The target is L-rhamnose 1-epimerase, a bacterial enzyme. The antibody Fv studied here meets it at a mostly helical site, rich in lysine and arginine, with a tryptophan in an adjoining loop.

Target sequence: MKRVGSITGIKSDKIEYYKKLHAKAWPGVLKKLKECNIRNYSIYLQKIENKHYLFSYFEYTGVDFDKDMKKMAADRITKRWWKETDPTQNPLPEAASKKQVWTNMEEVFHTN

Starting Fv: VH: EVQLVQSGAEVKKPGSSVKVSCKASGGTSSHYSINWVRQAPGQGLEWMGGINLLKGTPNYAQKFQGRVTITADESTSTAYMELSSLRSEDTAVYFCARRDFTTTDVLDIWGQGTMVTVSS VL: QSVLTQPPSASGTPGLRVTISCSGSSSNFGDYSVNWYQHLPGTAPKLLIHSDDERASGVPDRFSGSKSGTSASLAISGLQSEDEADYYCAADDITGDYTVFGGGTKLTVL

A model of the two together, with the target as the first chain:
Amino acid sequence: MKRVGSITGIKSDKIEYYKKLHAKAWPGVLKKLKECNIRNYSIYLQKIENKHYLFSYFEYTGVDFDKDMKKMAADRITKRWWKETDPTQNPLPEAASKKQVWTNMEEVFHTN
Amino acid sequence: EVQLVQSGAEVKKPGSSVKVSCKASGGTSSHYSINWVRQAPGQGLEWMGGINLLKGTPNYAQKFQGRVTITADESTSTAYMELSSLRSEDTAVYFCARRDFTTTDVLDIWGQGTMVTVSS
Amino acid sequence: QSVLTQPPSASGTPGLRVTISCSGSSSNFGDYSVNWYQHLPGTAPKLLIHSDDERASGVPDRFSGSKSGTSASLAISGLQSEDEADYYCAADDITGDYTVFGGGTKLTVL
């Protein structure tokens, strides 16, 4: 099992739209997450100084993470979802240089 | 259950305009688009354009750009298609159809059609 | 302008199988989602197949779809007289904001 914690920025004027999208997350997106062995997916919002950030956590229970992420990236409904969410976010510099949205964080503690 | 109900048949003169309505009943989500497809006599189905209800933005087929205006009124769950500068070639049945972004992302639910006749 | 080409007509015998083709003119046709509709004049079109090969809810399993390269196909097995209709392929661009229909195929049974 793999645990993934990540961070990205969010545009302040897009926060309410982002919340609206996730208040009724699409069945097709949720189905694909499950098919790709992702569970316990949470996204948290926090203001730090004068900027807003999203923190996410999920657990991966599959055997080939890269293969499952490629399967997710090929999914039509998931691509449609990202078309709505990507414009709301402000990737950190490292993620932006790799054309990614989320920056993975180092796990420093875990307990069962 | 979502249903699309369109306004009634219209007879118009060349050079005028027509505005057809499409009312969605059932679901309350705005996570879909309403699209307009017409069929002239002896012709196939032709996509004219659509409006994304999540963003409120329309997209138009190039053939109709400048003549078609697609709008929506969220408070009444109604989309509208207005076609201007009507010609006899615009005589057709006009359908609205829903694209539900959340499941299949396809035109899955269709209105009953509205006959528009353009004649002198 | 993307163009979807269908034969203008097809015919089949009750109980047998018929196939209706749909050819795309774009080299990236494989990236598009292909859908199939049944249309009886005087009624609304009915979705049969979406996402290239997925049957819509309530559609009999004698209807099937496929896509390969720049071509897509609708097959109807166990052909019945009520299958006599116009059939349209449609392709949605990758964003889902634009749709194009093929010219349609008039299917005659017997």

All structures and outcomes are computed, and none has been checked by experiment. Numbering runs sequentially along each chain. Antibody residues are marked heavy or light, and unmarked residues are the target's. Each mutant is built on and compared with the best design so far, the incumbent.

Q: Heavy F101, in CDR-H3, rests against target W26 and R80. What does heavy F101N do?

A: It is predicted to diminish binding sharply, and no reliable complex emerges. A small amide probably cannot replace the ring's broad contact with tryptophan and arginine.

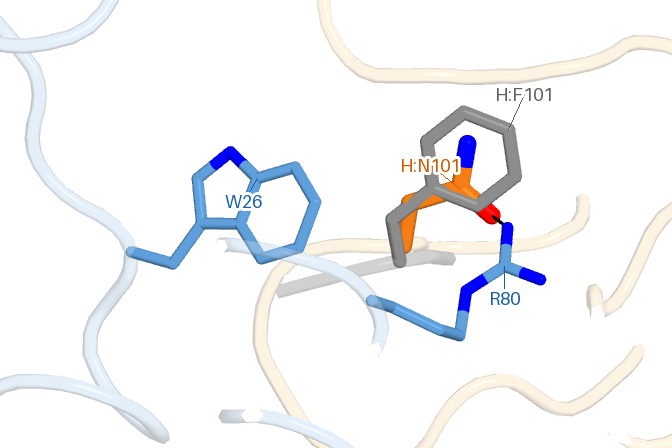
Heavy F101N beside W26 and R80, with the old side chain gray, the new one orange and target residues blue. Only one of the repeated predictions is pictured each time, with dashes for its possible hydrogen bonds; the description keeps to bonds found in a majority of the models.

Q: Heavy S30 (CDR-H1) grazes K20, while heavy L54 (CDR-H2) lies against Y17, L21 and E84. How does heavy S30G+L54F fare?

A: The pair is predicted to be harmless, and the incumbent stays. Glycine makes no lasting contact and phenylalanine only brushes E84, suggesting that the leucine's packing is dispensable.

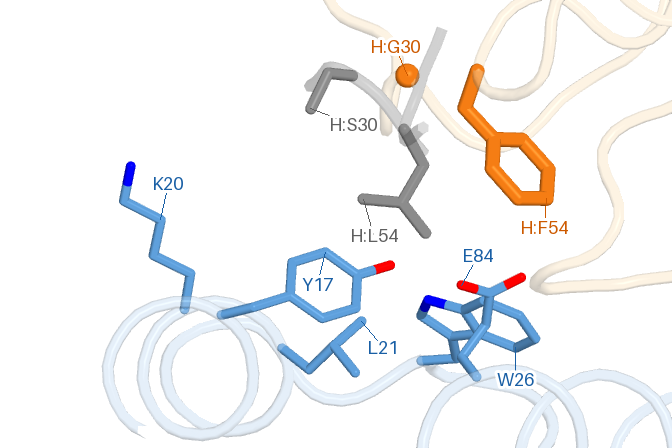
Heavy S30G+L54F with Y17, K20, L21, W26 and E84.

Q: Heavy N52, in CDR-H2, lightly touches R80 and E84. What follows from heavy N52D?

A: This mutant is predicted to bind better and becomes the incumbent. The aspartate has no steady partner. Heavy H31 gains packing on E84 but loses its hydrogen bond to W26, and heavy L54 leaves L21 and E84. The contacts do not explain the gain, though negative charge may suit this basic site.

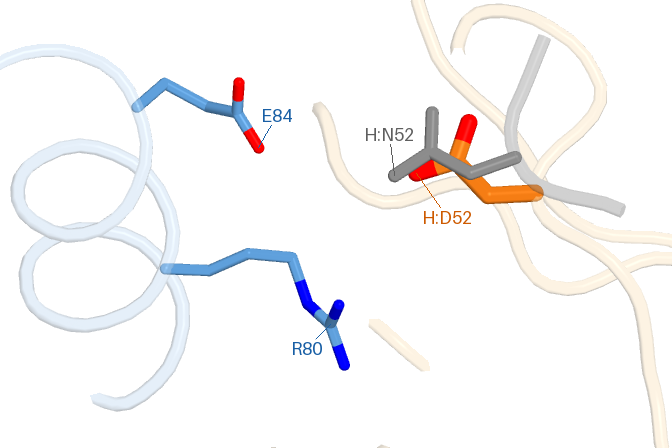
Heavy N52D with R80 and E84.

Q: Heavy D105, in CDR-H3, forms salt bridges with R76 and R80, a backbone hydrogen bond to R76, and packing with I77 and R80. Heavy F101 still meets W26 and R80. What about heavy F101V+D105E?

A: It is expected to hurt badly. The antibody shifts, with valine keeping only W26 and glutamate only R80. Losing the ring or lengthening the acid could each be responsible.

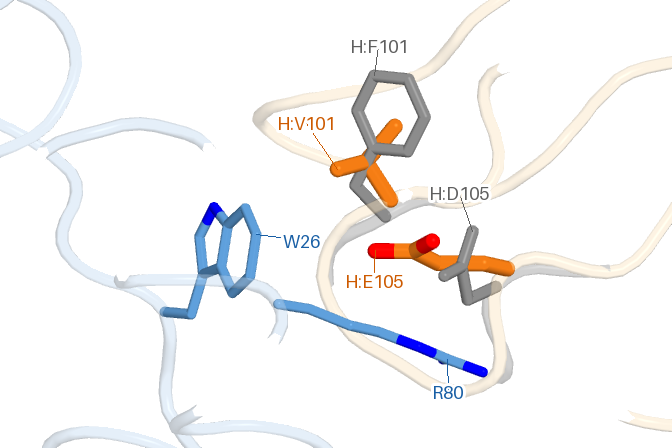
Heavy F101V+D105E with W26 and R80, the old binder overlaid on the new pose.

Q: In CDR-H3, heavy R99 sits near the like charges of R76 and R80, and heavy T104 skims I77. Light I94 (CDR-L3) skims R76 and K79. How does heavy R99E+T104P with light I94E compare?

A: It is predicted to bind far worse, with no dependable placement on the target. The acids look complementary, but proline may distort the loop, or heavy R99 may support it. No single change can be blamed.

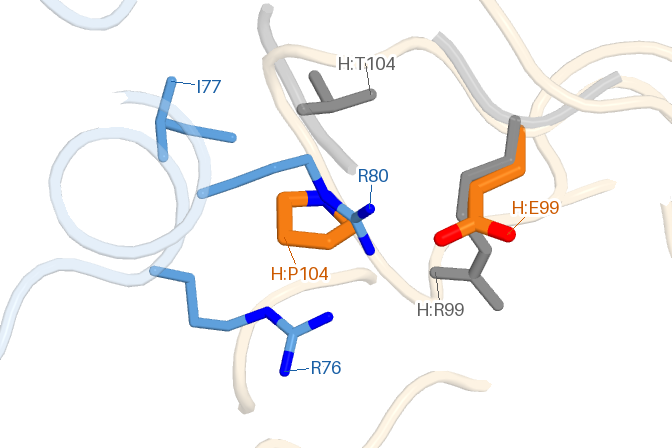
Heavy R99E+T104P with R76, I77 and R80, the mutant overlaid on the incumbent's pose.

Q: Heavy L54 now only brushes Y17 and K20. What happens with heavy L54G?

A: Predicted binding hardly moves, so the incumbent remains. Glycine has no stable contact. Light E54 gains a salt bridge to K31, while heavy F101 loses packing on W26 and light S33 on R76. Again the leucine seems to contribute little.

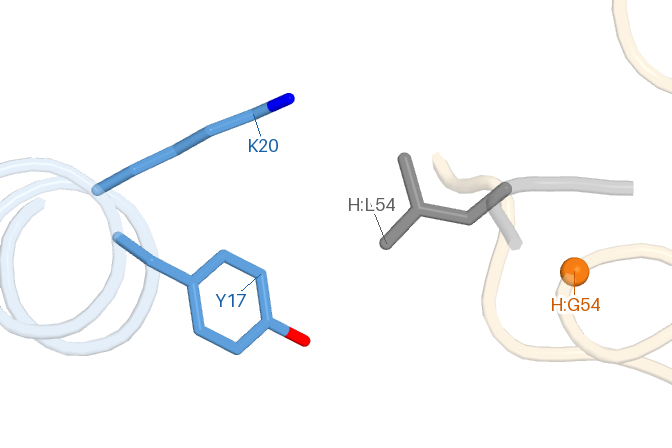
Heavy L54G with Y17 and K20.

Q: With heavy L54 near Y17 and K20, and heavy F101 against W26 and R80, what does heavy L54Y+F101Y do?

A: It is predicted to be harmful. Both tyrosines keep the old contacts, though heavy H31 comes off E84. Since heavy position 54 has tolerated other changes, the added hydroxyl at 101 is the likelier cause.

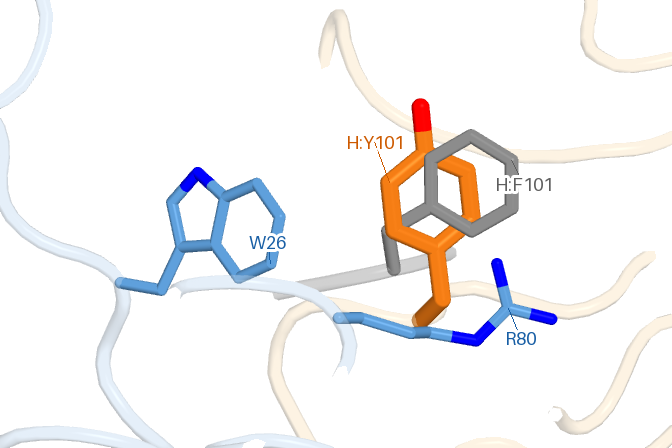
Heavy F101Y with W26 and R80.

Q: Heavy F101Q puts glutamine where the ring meets W26 and R80. What is the result?

A: The mutant is predicted to bind much worse and cannot be placed with confidence. Glutamine's greater reach does not avoid asparagine's outcome, which points to a need for a flat, nonpolar ring.

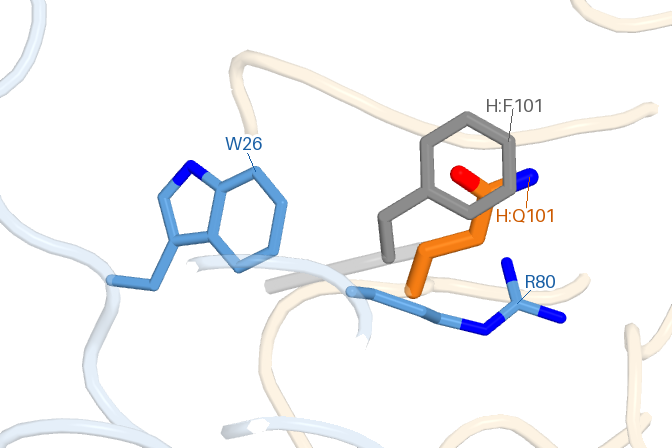
Heavy F101Q with W26 and R80.

Q: Light Y32 (CDR-L1) has no steady target contact, and light D93 (CDR-L3) makes a backbone hydrogen bond to R76. How does light Y32G+D93Y do?

A: It is predicted to boost binding and is carried forward. Glycine grazes R76, and the new tyrosine grazes R76 and R80. Light I94 now presses against R76, while light D92 loses its salt bridge there. The loops may settle better around this arginine, through either change or both.

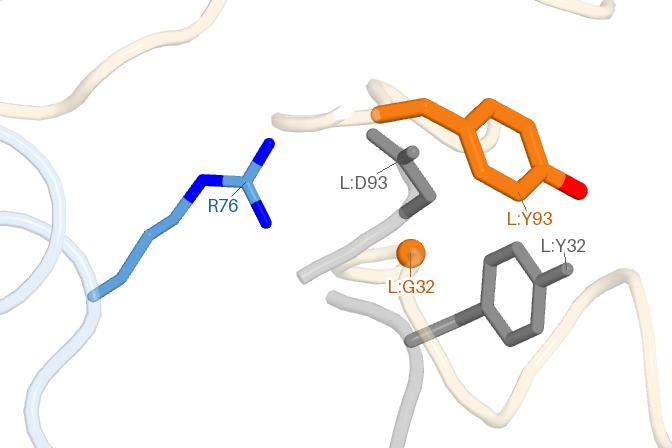
Light Y32G+D93Y with R76.

Q: Heavy S30 now just reaches K24 and W26. What comes of heavy S30F?

A: The change is expected to hurt, even though phenylalanine packs against both residues. The contacts leave this unexplained; the bulk may strain the fit around W26.

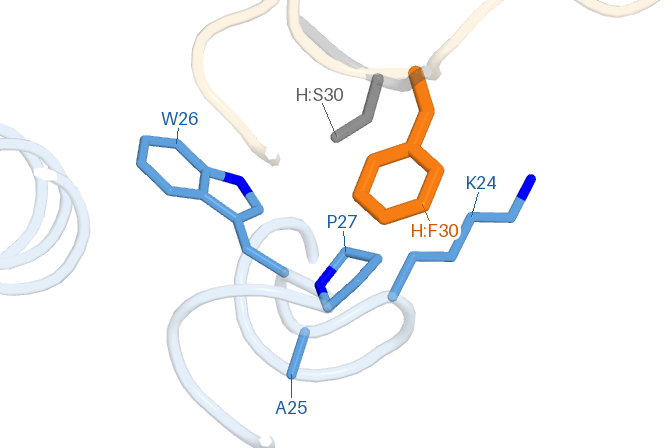
Heavy S30F with K24, A25, W26 and P27.

Q: Light S33, in CDR-L1, makes glancing contact with R76. What does light S33A do?

A: It is predicted to be neutral and is not kept. Alanine touches R76 just as lightly, so the hydroxyl appears unnecessary.

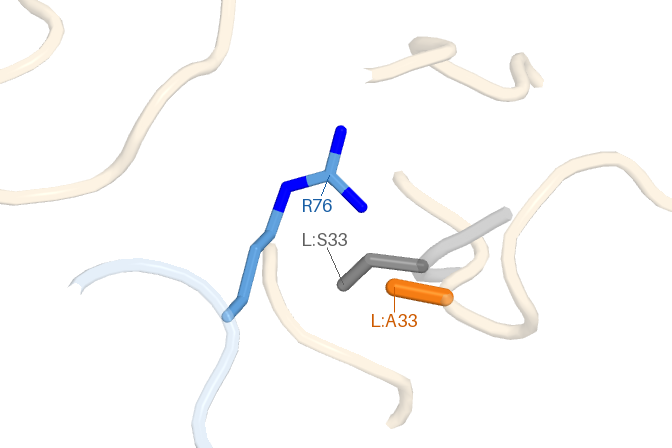
Light S33A with R76.

Q: Heavy K55 (CDR-H2) forms a salt bridge with E84, heavy T104 brushes R76 and I77, and light S33 brushes R76. What about heavy K55E+T104G with light S33W?

A: Together they are predicted to be very harmful, leaving no credible complex. Repulsion from E84 is plausible, but so are a loosened CDR-H3 and crowding by tryptophan.

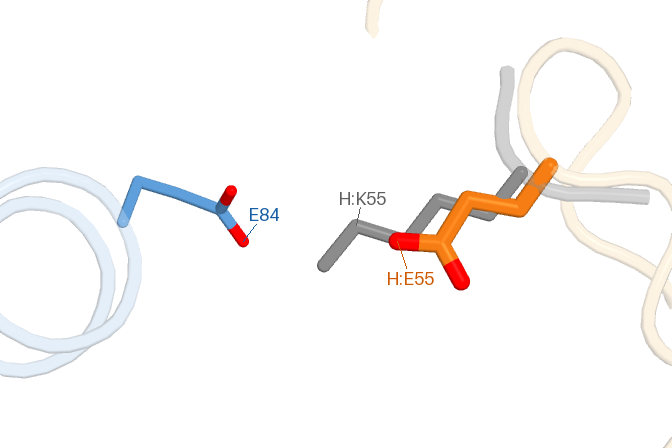
Heavy K55E with E84, the mutant overlaid on the incumbent's pose.

Q: Light G32 grazes R76. In CDR-L3, light D92 makes a backbone hydrogen bond to R76 and light D97 a salt bridge with R80. How does light G32S+D92Y+D97Q fare?

A: It is predicted to diminish binding. Serine has no steady contact, tyrosine skims R80, and glutamine skims R80 and E84. Heavy S30 and L54 gain contacts, but heavy T102 and T103 lose theirs with G28 and P27. Removing acids beside the target's arginines probably contributes.

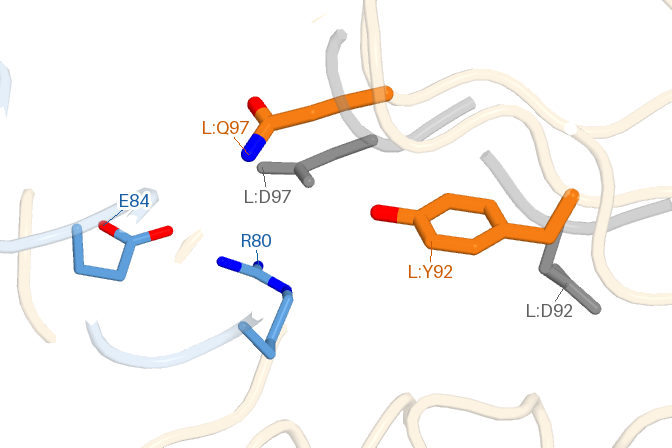
Light D92Y+D97Q with R80 and E84, the old binder overlaid on the new pose.

Q: Light G32 grazes R76, light E54 (CDR-L2) grazes K31, and light I94 lies against R76 and K79. What does light G32S+E54D+I94L do?

A: It is expected to help and becomes the incumbent. Serine still grazes R76, and aspartate has no lasting contact. Leucine packs along K79, R80 and K83, with a backbone hydrogen bond to K83. Its fit against their long carbon stems may explain the gain, although the change is not tested alone.

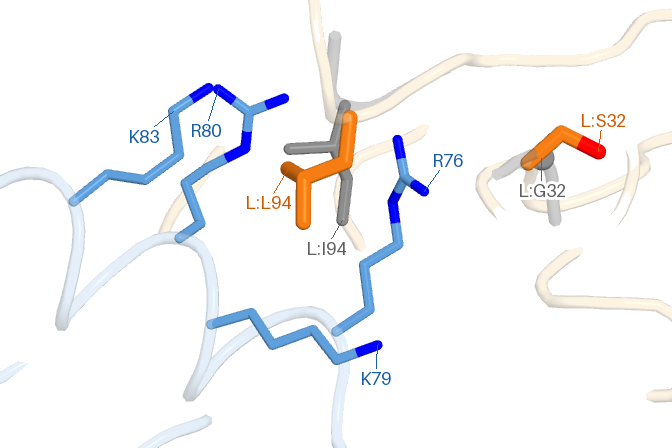
Light G32S+I94L with R76, K79, R80 and K83.

The best design overall carries heavy N52D and light Y32S+E54D+D93Y+I94L. Its interface is confidently modelled, and it is predicted to bind far better than the start.

Final Fv: VH: EVQLVQSGAEVKKPGSSVKVSCKASGGTSSHYSINWVRQAPGQGLEWMGGIDLLKGTPNYAQKFQGRVTITADESTSTAYMELSSLRSEDTAVYFCARRDFTTTDVLDIWGQGTMVTVSS VL: QSVLTQPPSASGTPGLRVTISCSGSSSNFGDSSVNWYQHLPGTAPKLLIHSDDDRASGVPDRFSGSKSGTSASLAISGLQSEDEADYYCAADYLTGDYTVFGGGTKLTVL

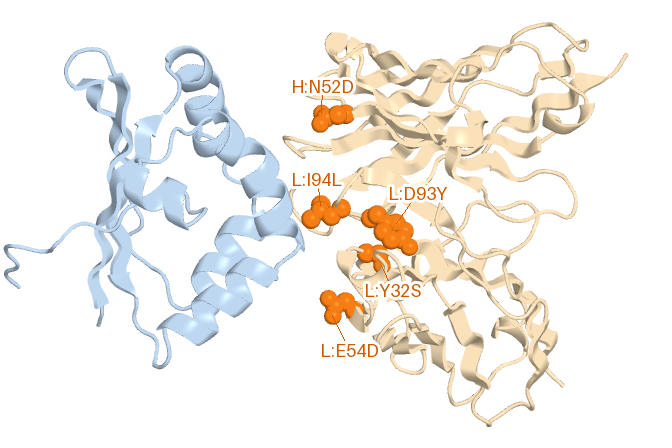
The final complex, with the target pale blue, the binder pale orange and side chains that differ from the start as orange spheres.

The predictions favor phenylalanine at heavy 101 against W26 and R80, with heavy H31 also on W26 and heavy T102 and T103 following W26 through G28. They favor well-placed charges: aspartate at heavy 105 for R76 and R80, aspartate at light 97 for R80, and lysine at heavy 55 for E84, although these are only tested alongside other changes. Aspartate at heavy 52 is favored on its own. In the best design, light D92 bonds to R76 through the backbone, leucine at light 94 covers the basic side chains, and light 32 and 33 are small.

Heavy 54 appears tolerant. The predictions argue against replacing heavy F101 or adding a bulky ring at heavy 30 and, less certainly, against stripping the acids from light 92 and 97, reversing the charge at heavy 55 or 99, or putting proline or glycine at heavy 104.